# A nanobody interface with UPF0122 protein IAB59_05715

The starting design was a 123-residue nanobody (VHH) modelled against a mostly helical surface of its target, UPF0122 protein IAB59_05715 from the Terrabacteria group. None of these binders was made or assayed; all structures and binding effects were computed.

Target sequence: MEELVYYTILYDIYGSLLTEKQKDYFEEYYFKNLSLSELANKYNISRNAIHKQIKETIKRLENYEDNLHLAKKNEMLENIITNISDEELKRKLQEVISL

Starting nanobody: DVQLVESGGGLVQPGGSLRLSCAASGFTLSKFTAGWFRQAPGKEREFIGAILPRSGLAFYAVSVKGRFTISRDNSKNTLYLQMNSLRPEDTAVYYCAAVGAYRGFSIENIAYWGQGTLVTVSS

Predicted structure:
């Protein structure tokens, strides 16, 4: 679940930068819960080819994060914001994070 | 002030359907990862599913895959849980929850909890 959560966060941030095929495979596997075998049958390619495409998509998402750090920066800001008692300031900062 | 209020719980027959609502006030729900947990009697709170803020994509626990659907109506600042093909083991108090967009959706990270609504699945 931890790895799933992380990849879904990266997809939420950077997914629009992926190709349509990468988005389809990723979404069907992680959000629609199709198995590698089900995807292989749907797209008429091998199970290993599907798995490789998903792994390459994950590498692309991780490369965006390695260069832009949006997920990490916002996670750190969320941790800081948790300790703020001024609710108006907290709300304003949360708006910035979720741009 | 910040509040999450669940509604729509009740008694339903096995195989039936039920739709839960969670109205949010005091914050913009679509800026958070929002979702559902449940707690059966004598059990720990169990993750059900969540919806991501930007994409609006939802992900689910294996136990409810294909039977439950999470949706969000941003104009009403409301989260929904559509439960189909209900089973006796789905009997629980259902909690709406929200966390900052970039924190994991886990019990220790939840920023806001609802009060819960009881769902009973019984013959």
């Amino acid at each position: 679940m931890e790895e799933l959560v992380y990849y879904t966060i990266l997809y939420d941030i950077y997914g629009s930068l992926l190709t349509e095929k990468q988005k389809d495979y990723f979404e069907e596997y992680y959000f629609k819960n199709l198995s590698l075998s089900e995807l292989a049958n749907k797209y008429n390619i091998s199970r290993n080819a599907i798995h490789k495409q998903i792994k390459e998509t994950i590498k692309r998402l991780e490369n965006y994060e390695d260069n832009l750090h949006l997920a990490k920066k916002n996670e750190m800001l969320e941790n800081i914001i948790t300790n703020i008692s001024d609710e108006e300031l907290k709300r304003k900062l949360q708006e910035v994070i979720s741009l | 002030d910040v509040q999450l209020v669940e509604s729509g719980g009740g008694l339903v027959q096995p195989g039936g359907s039920l739709r839960l609502s969670c109205a949010a006030s005091g914050f913009t729900l679509s800026k958070f990862t929002a979702g559902w947990f449940r707690q059966a009697p004598g059990k720990e709170r169990e993750f059900i599913g969540a919806i991501l803020p930007r994409s609006g994509l939802a992900f689910y626990a294996v136990s409810v895959k294909g039977r439950f659907t999470i949706s969000r109506d941003n104009s009403k600042n409301t989260l929904y849980l559509q439960m189909n093909s209900l089973r006796p083991e789905d009997t629980a108090v259902y909690y709406c929850a929200a966390v900052g967009a970039y924190r994991g959706f886990s019990i220790e990270n939840i920023a806001y909890w609802g009060q819960g609504t009881l769902v009973t699945v019984s013959s």

Numbering is sequential along each chain, not by an antibody scheme, and residues belong to the binder unless marked as the target's.

In CDR2, Leu52, Arg54 and Ser55 gathered around target Asp12, while Leu52, Leu57 and Phe59 lay against target Phe31. In CDR3, Tyr102 sat among target Ile9, Ile13, Asn74 and Ile97, and Arg103 hydrogen-bonded to target Asn79 and Thr82. CDR1 rested on the target's C-terminal helix, and framework Lys65 reached target Asn33.

## CDR2 and CDR1 near the target's C-terminus

The p.Arg54Lys mutant was predicted to bind about as well as the start, which remained the baseline. Lysine kept the hydrogen bond from its own backbone to target Asp12 but lacked arginine's bonds to the backbone of target Asp12 and Leu99. A long, positive side chain may have been enough beside this acidic residue.

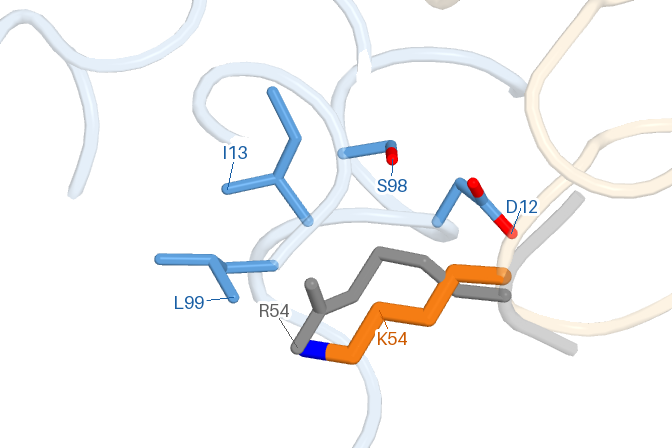
The p.Arg54Lys change, with the old side chain in gray, the new one in orange, and target Asp12, Ile13, Ser98 and Leu99 in blue. The close-ups each come from a single predicted structure, whose polar contacts are dashed; some don't hold up in repeat predictions, and the text doesn't count them.

The p.Lys31Leu change gave a predicted gain and entered the baseline. This CDR1 position shifted its contact from target Ser98 to Glu95, and Tyr102 picked up target Glu75 and Glu78, although Phe32 and Arg103 lost some packing. Leucine may have suited the helix surface better, or helped by reseating CDR3.

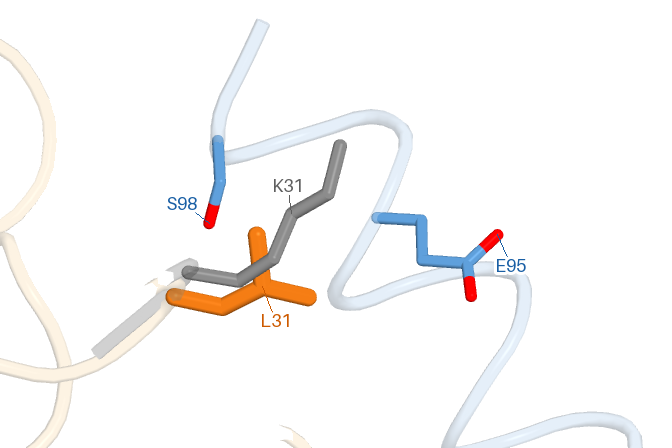
The p.Lys31Leu change beside target Glu95 and Ser98.

## Around target Asp12, Asn74 and Glu78

Predicted affinity decreased with p.Arg54Asn + p.Tyr102Gly + p.Asn109Ser. Asn54 still bonded to target Asp12 but no longer reached target Leu99, Gly102 only grazed the surface that tyrosine had engaged, and position 109 had no stable contact in either form. Losing the positive charge at 54 was a plausible cause, but the changes were not separated.

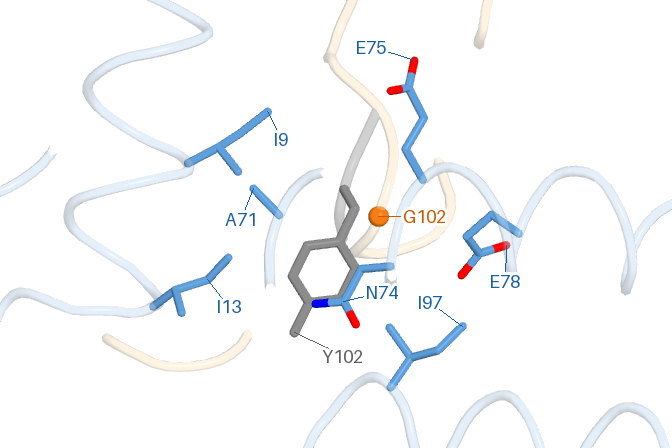
The p.Tyr102Gly change among target Ile13, Asn74, Glu75, Glu78 and Ile97.

The p.Ala101Ile mutant was predicted to bind worse than the baseline. Alanine's backbone had hydrogen-bonded to target Glu78, whereas isoleucine merely brushed that area, and neighbouring Tyr102 lost its own backbone bond to the same glutamate. The branched side chain probably kept CDR3 from approaching closely.

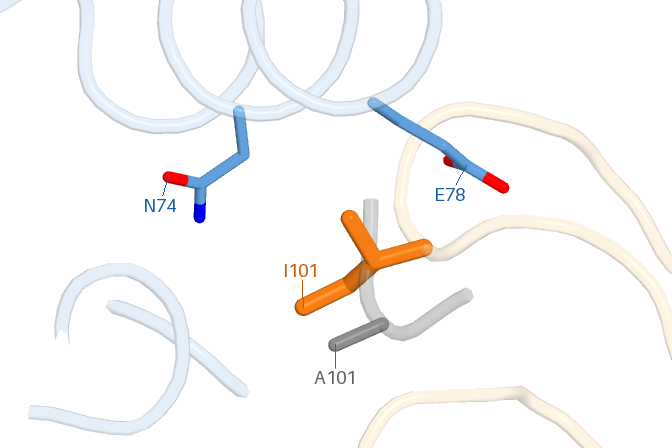
The p.Ala101Ile change with target Asn74 and Glu78.

## The target's Phe31 patch and C-terminal helix

With p.Phe59Leu, predicted affinity was essentially unchanged, and the baseline kept phenylalanine. Leucine preserved the CDR2 contact with target Phe31 and added target Thr8, suggesting that a hydrophobic side chain could serve here without being aromatic.

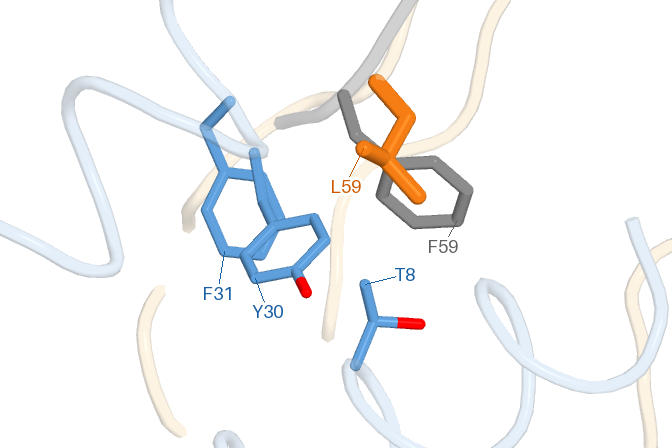
The p.Phe59Leu change near target Thr8, Tyr30 and Phe31.

The p.Leu31Phe change was predicted to be neutral, so leucine stayed. The ring extended the contact from target Glu95 to Gln94 and Ser98, but Tyr102 let go of target Glu75 and Glu78. Broader coverage by CDR1 may have been offset in CDR3.

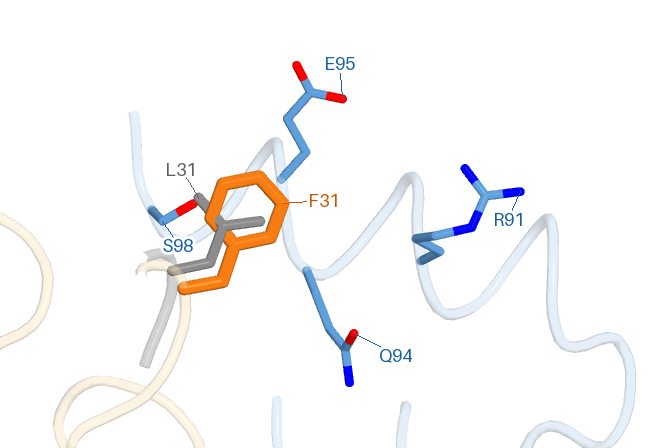
The p.Leu31Phe change alongside target Arg91, Gln94, Glu95 and Ser98.

For p.Leu57Phe, the result was a predicted loss. Both side chains touched target Tyr11, Glu27 and Phe31. Arg54 lost its bond to the backbone of target Asp12, but that had also happened without penalty in p.Phe59Leu, so the contacts did not explain the result.

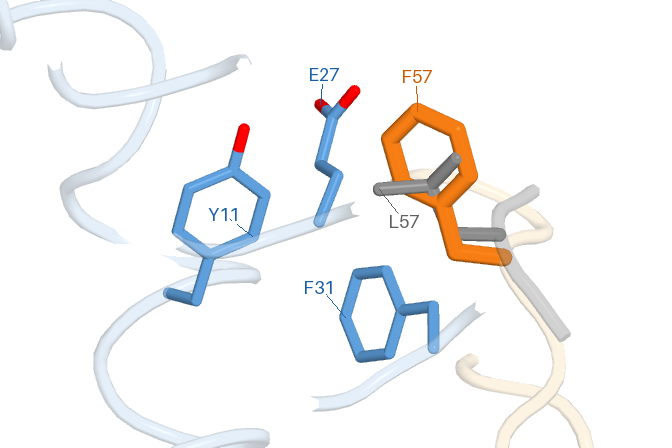
The p.Leu57Phe change with target Tyr11, Glu27 and Phe31.

## Across CDR2 and CDR3

The p.Arg54Pro + p.Phe59His + p.Tyr102Met mutant was predicted to bind far worse, and it could not be placed reliably on the target. The original residues had held target Asp12, Phe31 and the surface around Glu78, respectively. Proline lacks both a charge and a backbone NH, which could have mattered beside target Asp12, though no single change could be blamed.

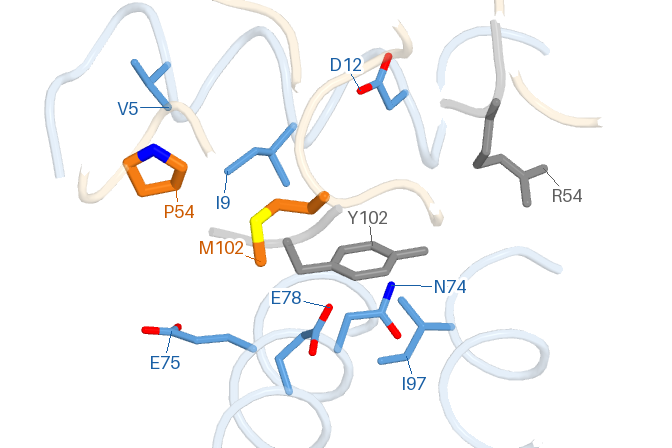
The p.Arg54Pro + p.Tyr102Met changes with target Ile9, Asp12, Asn74 and Glu78.

A large predicted loss followed p.Leu52Ile + p.Arg54Tyr + p.Arg103Tyr. In the baseline, Leu52 and Arg54 had both met target Asp12, and Arg103 had bonded to target Asn79; the mutant gave no trustworthy complex for comparison. Removing positive charges from loops facing an acidic surface was one possible explanation.

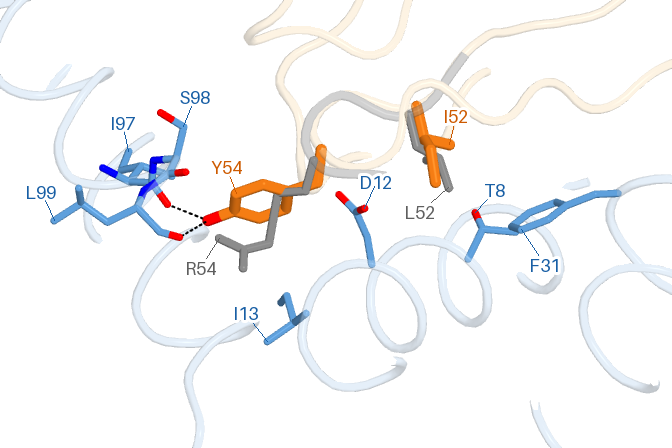
The p.Leu52Ile + p.Arg54Tyr changes with target Thr8, Asp12, Phe31 and Leu99.

With p.Gly26Lys + p.Leu57Asp + p.Arg103Lys, predicted affinity decreased sharply and the binding geometry became uncertain. Gly26 in CDR1 had only skimmed target Arg91, while Leu57 had lain against target Tyr11, Glu27 and Phe31. Aspartate would be poorly matched to those rings and that like charge, but the other changes may also have contributed.

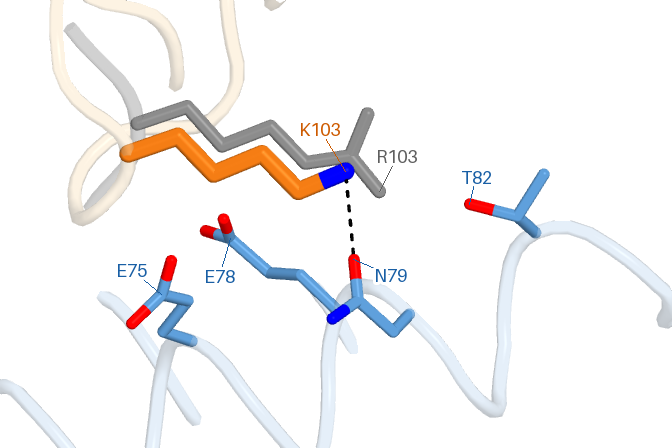
The p.Arg103Lys change near target Glu75, Glu78, Asn79 and Thr82.

## CDR2 around target Asp12

The p.Pro53Lys change produced a large predicted loss. Proline had made only glancing contact with target Asp12, whereas lysine reached target Ser98 and bonded to its backbone. Meanwhile Tyr102 lost its packing against target Glu75 and Glu78. Proline's value may have lain in shaping CDR2, something the new hydrogen bond could not replace.

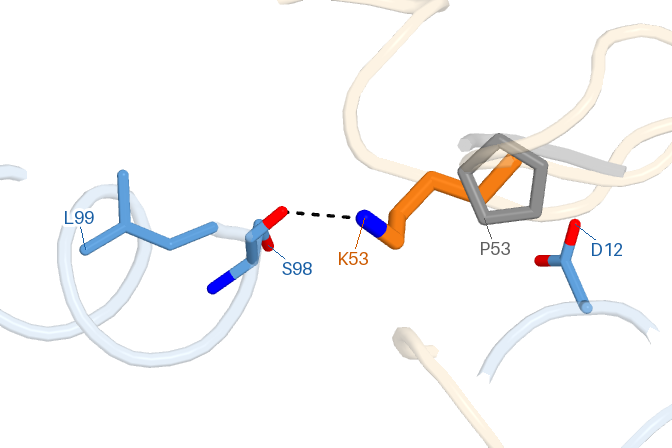
The p.Pro53Lys change with target Asp12, Ser98 and Leu99.

The p.Arg54Gly mutant was predicted to bind much worse, with no dependable bound arrangement. Glycine removed the side chain that had lain against target Asp12 and reached target Leu99, and it may also have loosened the loop.

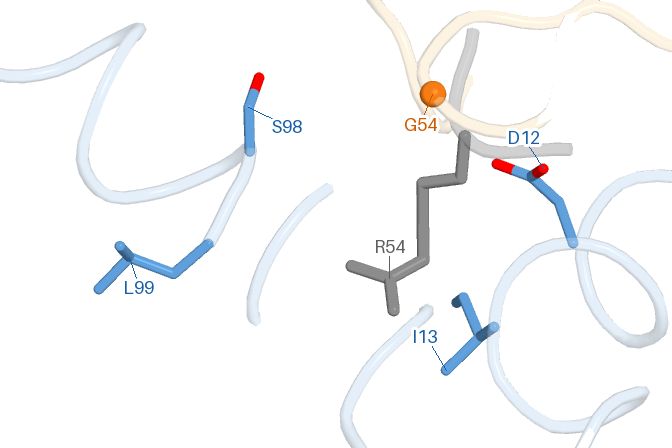
The p.Arg54Gly change beside target Asp12, Ile13, Ser98 and Leu99.

Predicted affinity decreased with p.Leu52Phe. Phenylalanine kept leucine's contacts with target Thr8, Asp12 and Phe31 and added target Ile9, so missing contacts were not the explanation. A large nonpolar ring may have been an awkward fit next to the aspartate.

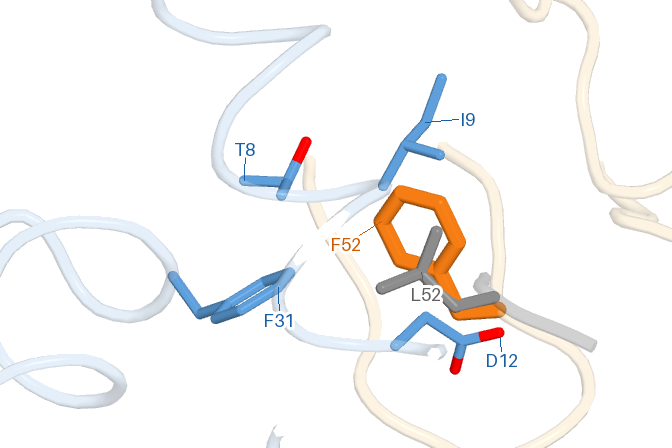
The p.Leu52Phe change among target Thr8, Ile9, Asp12 and Phe31.

At the same position, p.Leu52His left predicted binding about level and was not carried forward. Histidine gave up target Phe31 but touched target Ile9 and hydrogen-bonded to target Thr8. Its smaller, polar ring seemed to suit this partly polar site better than phenylalanine's.

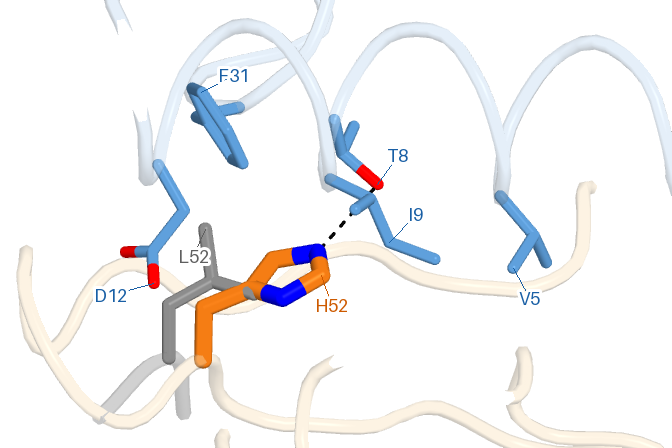
The p.Leu52His change among target Val5, Thr8, Ile9, Asp12 and Phe31.

For p.Arg54Phe, the predicted loss was large, and no convincing complex emerged. Phenylalanine offered bulk but neither a charge to complement target Asp12 nor side-chain donors for the target's backbone. Together with the lysine and glycine mutants, this pointed to a need for a long, positive residue.

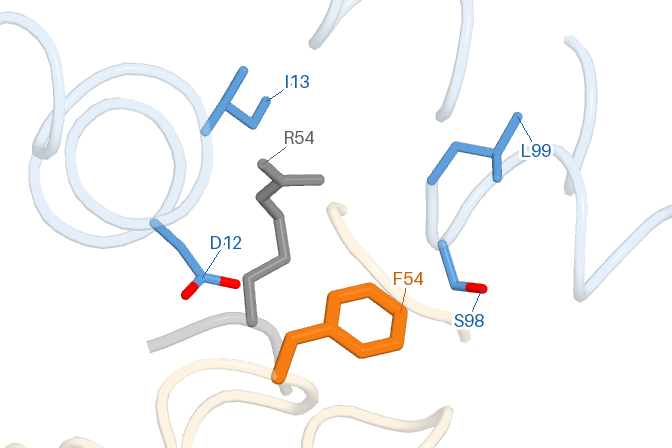
The p.Arg54Phe change beside target Asp12, Ile13, Ser98 and Leu99.

## CDR3 and CDR1 against the target's helices

The p.Tyr102Ser mutant was predicted to bind far better and became the baseline. Serine gave up target Ile13 and Ile97, stayed against target Asn74, Glu75 and Glu78, and added a side-chain hydrogen bond to that last glutamate. Elsewhere, Arg54 gained target Ile13, Pro53 settled against target Asp12, and Tyr60 formed a backbone-to-backbone bond with target Phe31, although Ala101 lost its bond to target Glu78. Removing the bulky ring probably let the whole nanobody seat more closely.

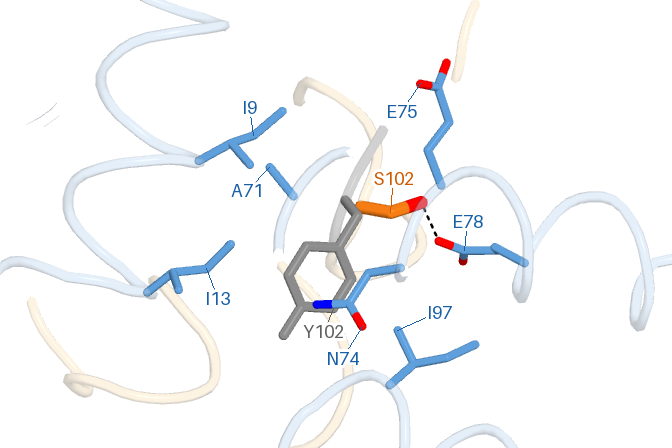
The p.Tyr102Ser change among target Ile13, Asn74, Glu75, Glu78 and Ile97.

On this baseline, p.Gly104Glu brought a predicted loss and was dropped. Glycine had scarcely met target Val5 and Ile9; glutamate lay against target Met1 and Val5, with its negative charge close to target Glu2. Framework contacts also disappeared, including the salt bridge from Lys65 to target Glu38, consistent with repulsion shifting the binder.

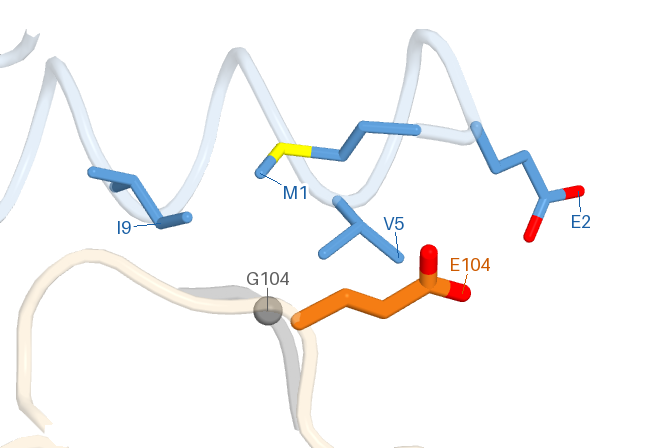
The p.Gly104Glu change near target Met1, Glu2, Val5 and Ile9.

Predicted affinity increased with p.Phe32Tyr + p.Ser102Gly + p.Asn109Ser, and all three changes were kept. Tyr32 touched target Gln94 as phenylalanine had, Gly102 retained only the backbone bond to target Glu78, and position 109 still had no lasting contact. Ala101 regained its bond to target Glu78, and Ala61 gained one to target Asn33. No individual change could be credited, but the result cast suspicion on Asn54 in the earlier mutant that also carried Gly102 and Ser109.

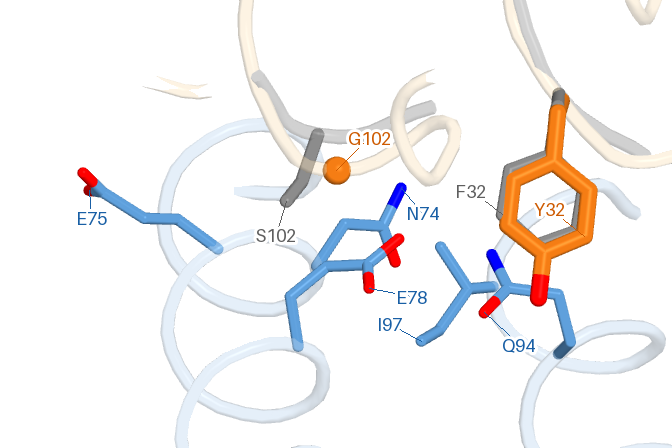
The p.Phe32Tyr + p.Ser102Gly changes with target Asn74, Glu75, Glu78, Gln94 and Ile97.

## The whole interface

The best design differed from the start by p.Lys31Leu + p.Phe32Tyr + p.Tyr102Gly + p.Asn109Ser. It was predicted to bind far better than the start, and its interface was modelled with confidence.

Final nanobody: DVQLVESGGGLVQPGGSLRLSCAASGFTLSLYTAGWFRQAPGKEREFIGAILPRSGLAFYAVSVKGRFTISRDNSKNTLYLQMNSLRPEDTAVYYCAAVGAGRGFSIESIAYWGQGTLVTVSS

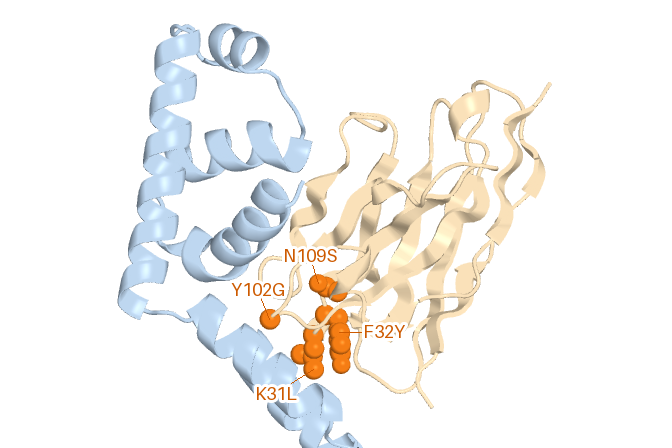
The final complex, with the target in pale blue, the binder in pale orange, and side chains that differ from the start as orange spheres.

The predictions favored a binder anchored on target Asp12 by Pro53, Ser55 and a long, positive side chain at 54, where the final arginine formed a salt bridge and also bonded to the target's C-terminal backbone. Around target Phe31, they favored leucine at 57 and accepted leucine or histidine at 52 and phenylalanine or leucine at 59. At binder position 31, leucine or phenylalanine was preferred to lysine. CDR3 did best with small residues, alanine at 101, serine or glycine at 102 and glycine at 104, with the loop's backbone meeting target Glu78 and Arg103 reaching target Asn79 and Thr82.

The predictions argued against uncharged residues at 54, lysine at 53, phenylalanine at 52 or 57, bulk at 101 or 102, and a negative charge at 104. On this surface, matching charge and leaving room for backbone hydrogen bonds appeared to matter more than adding side-chain contacts.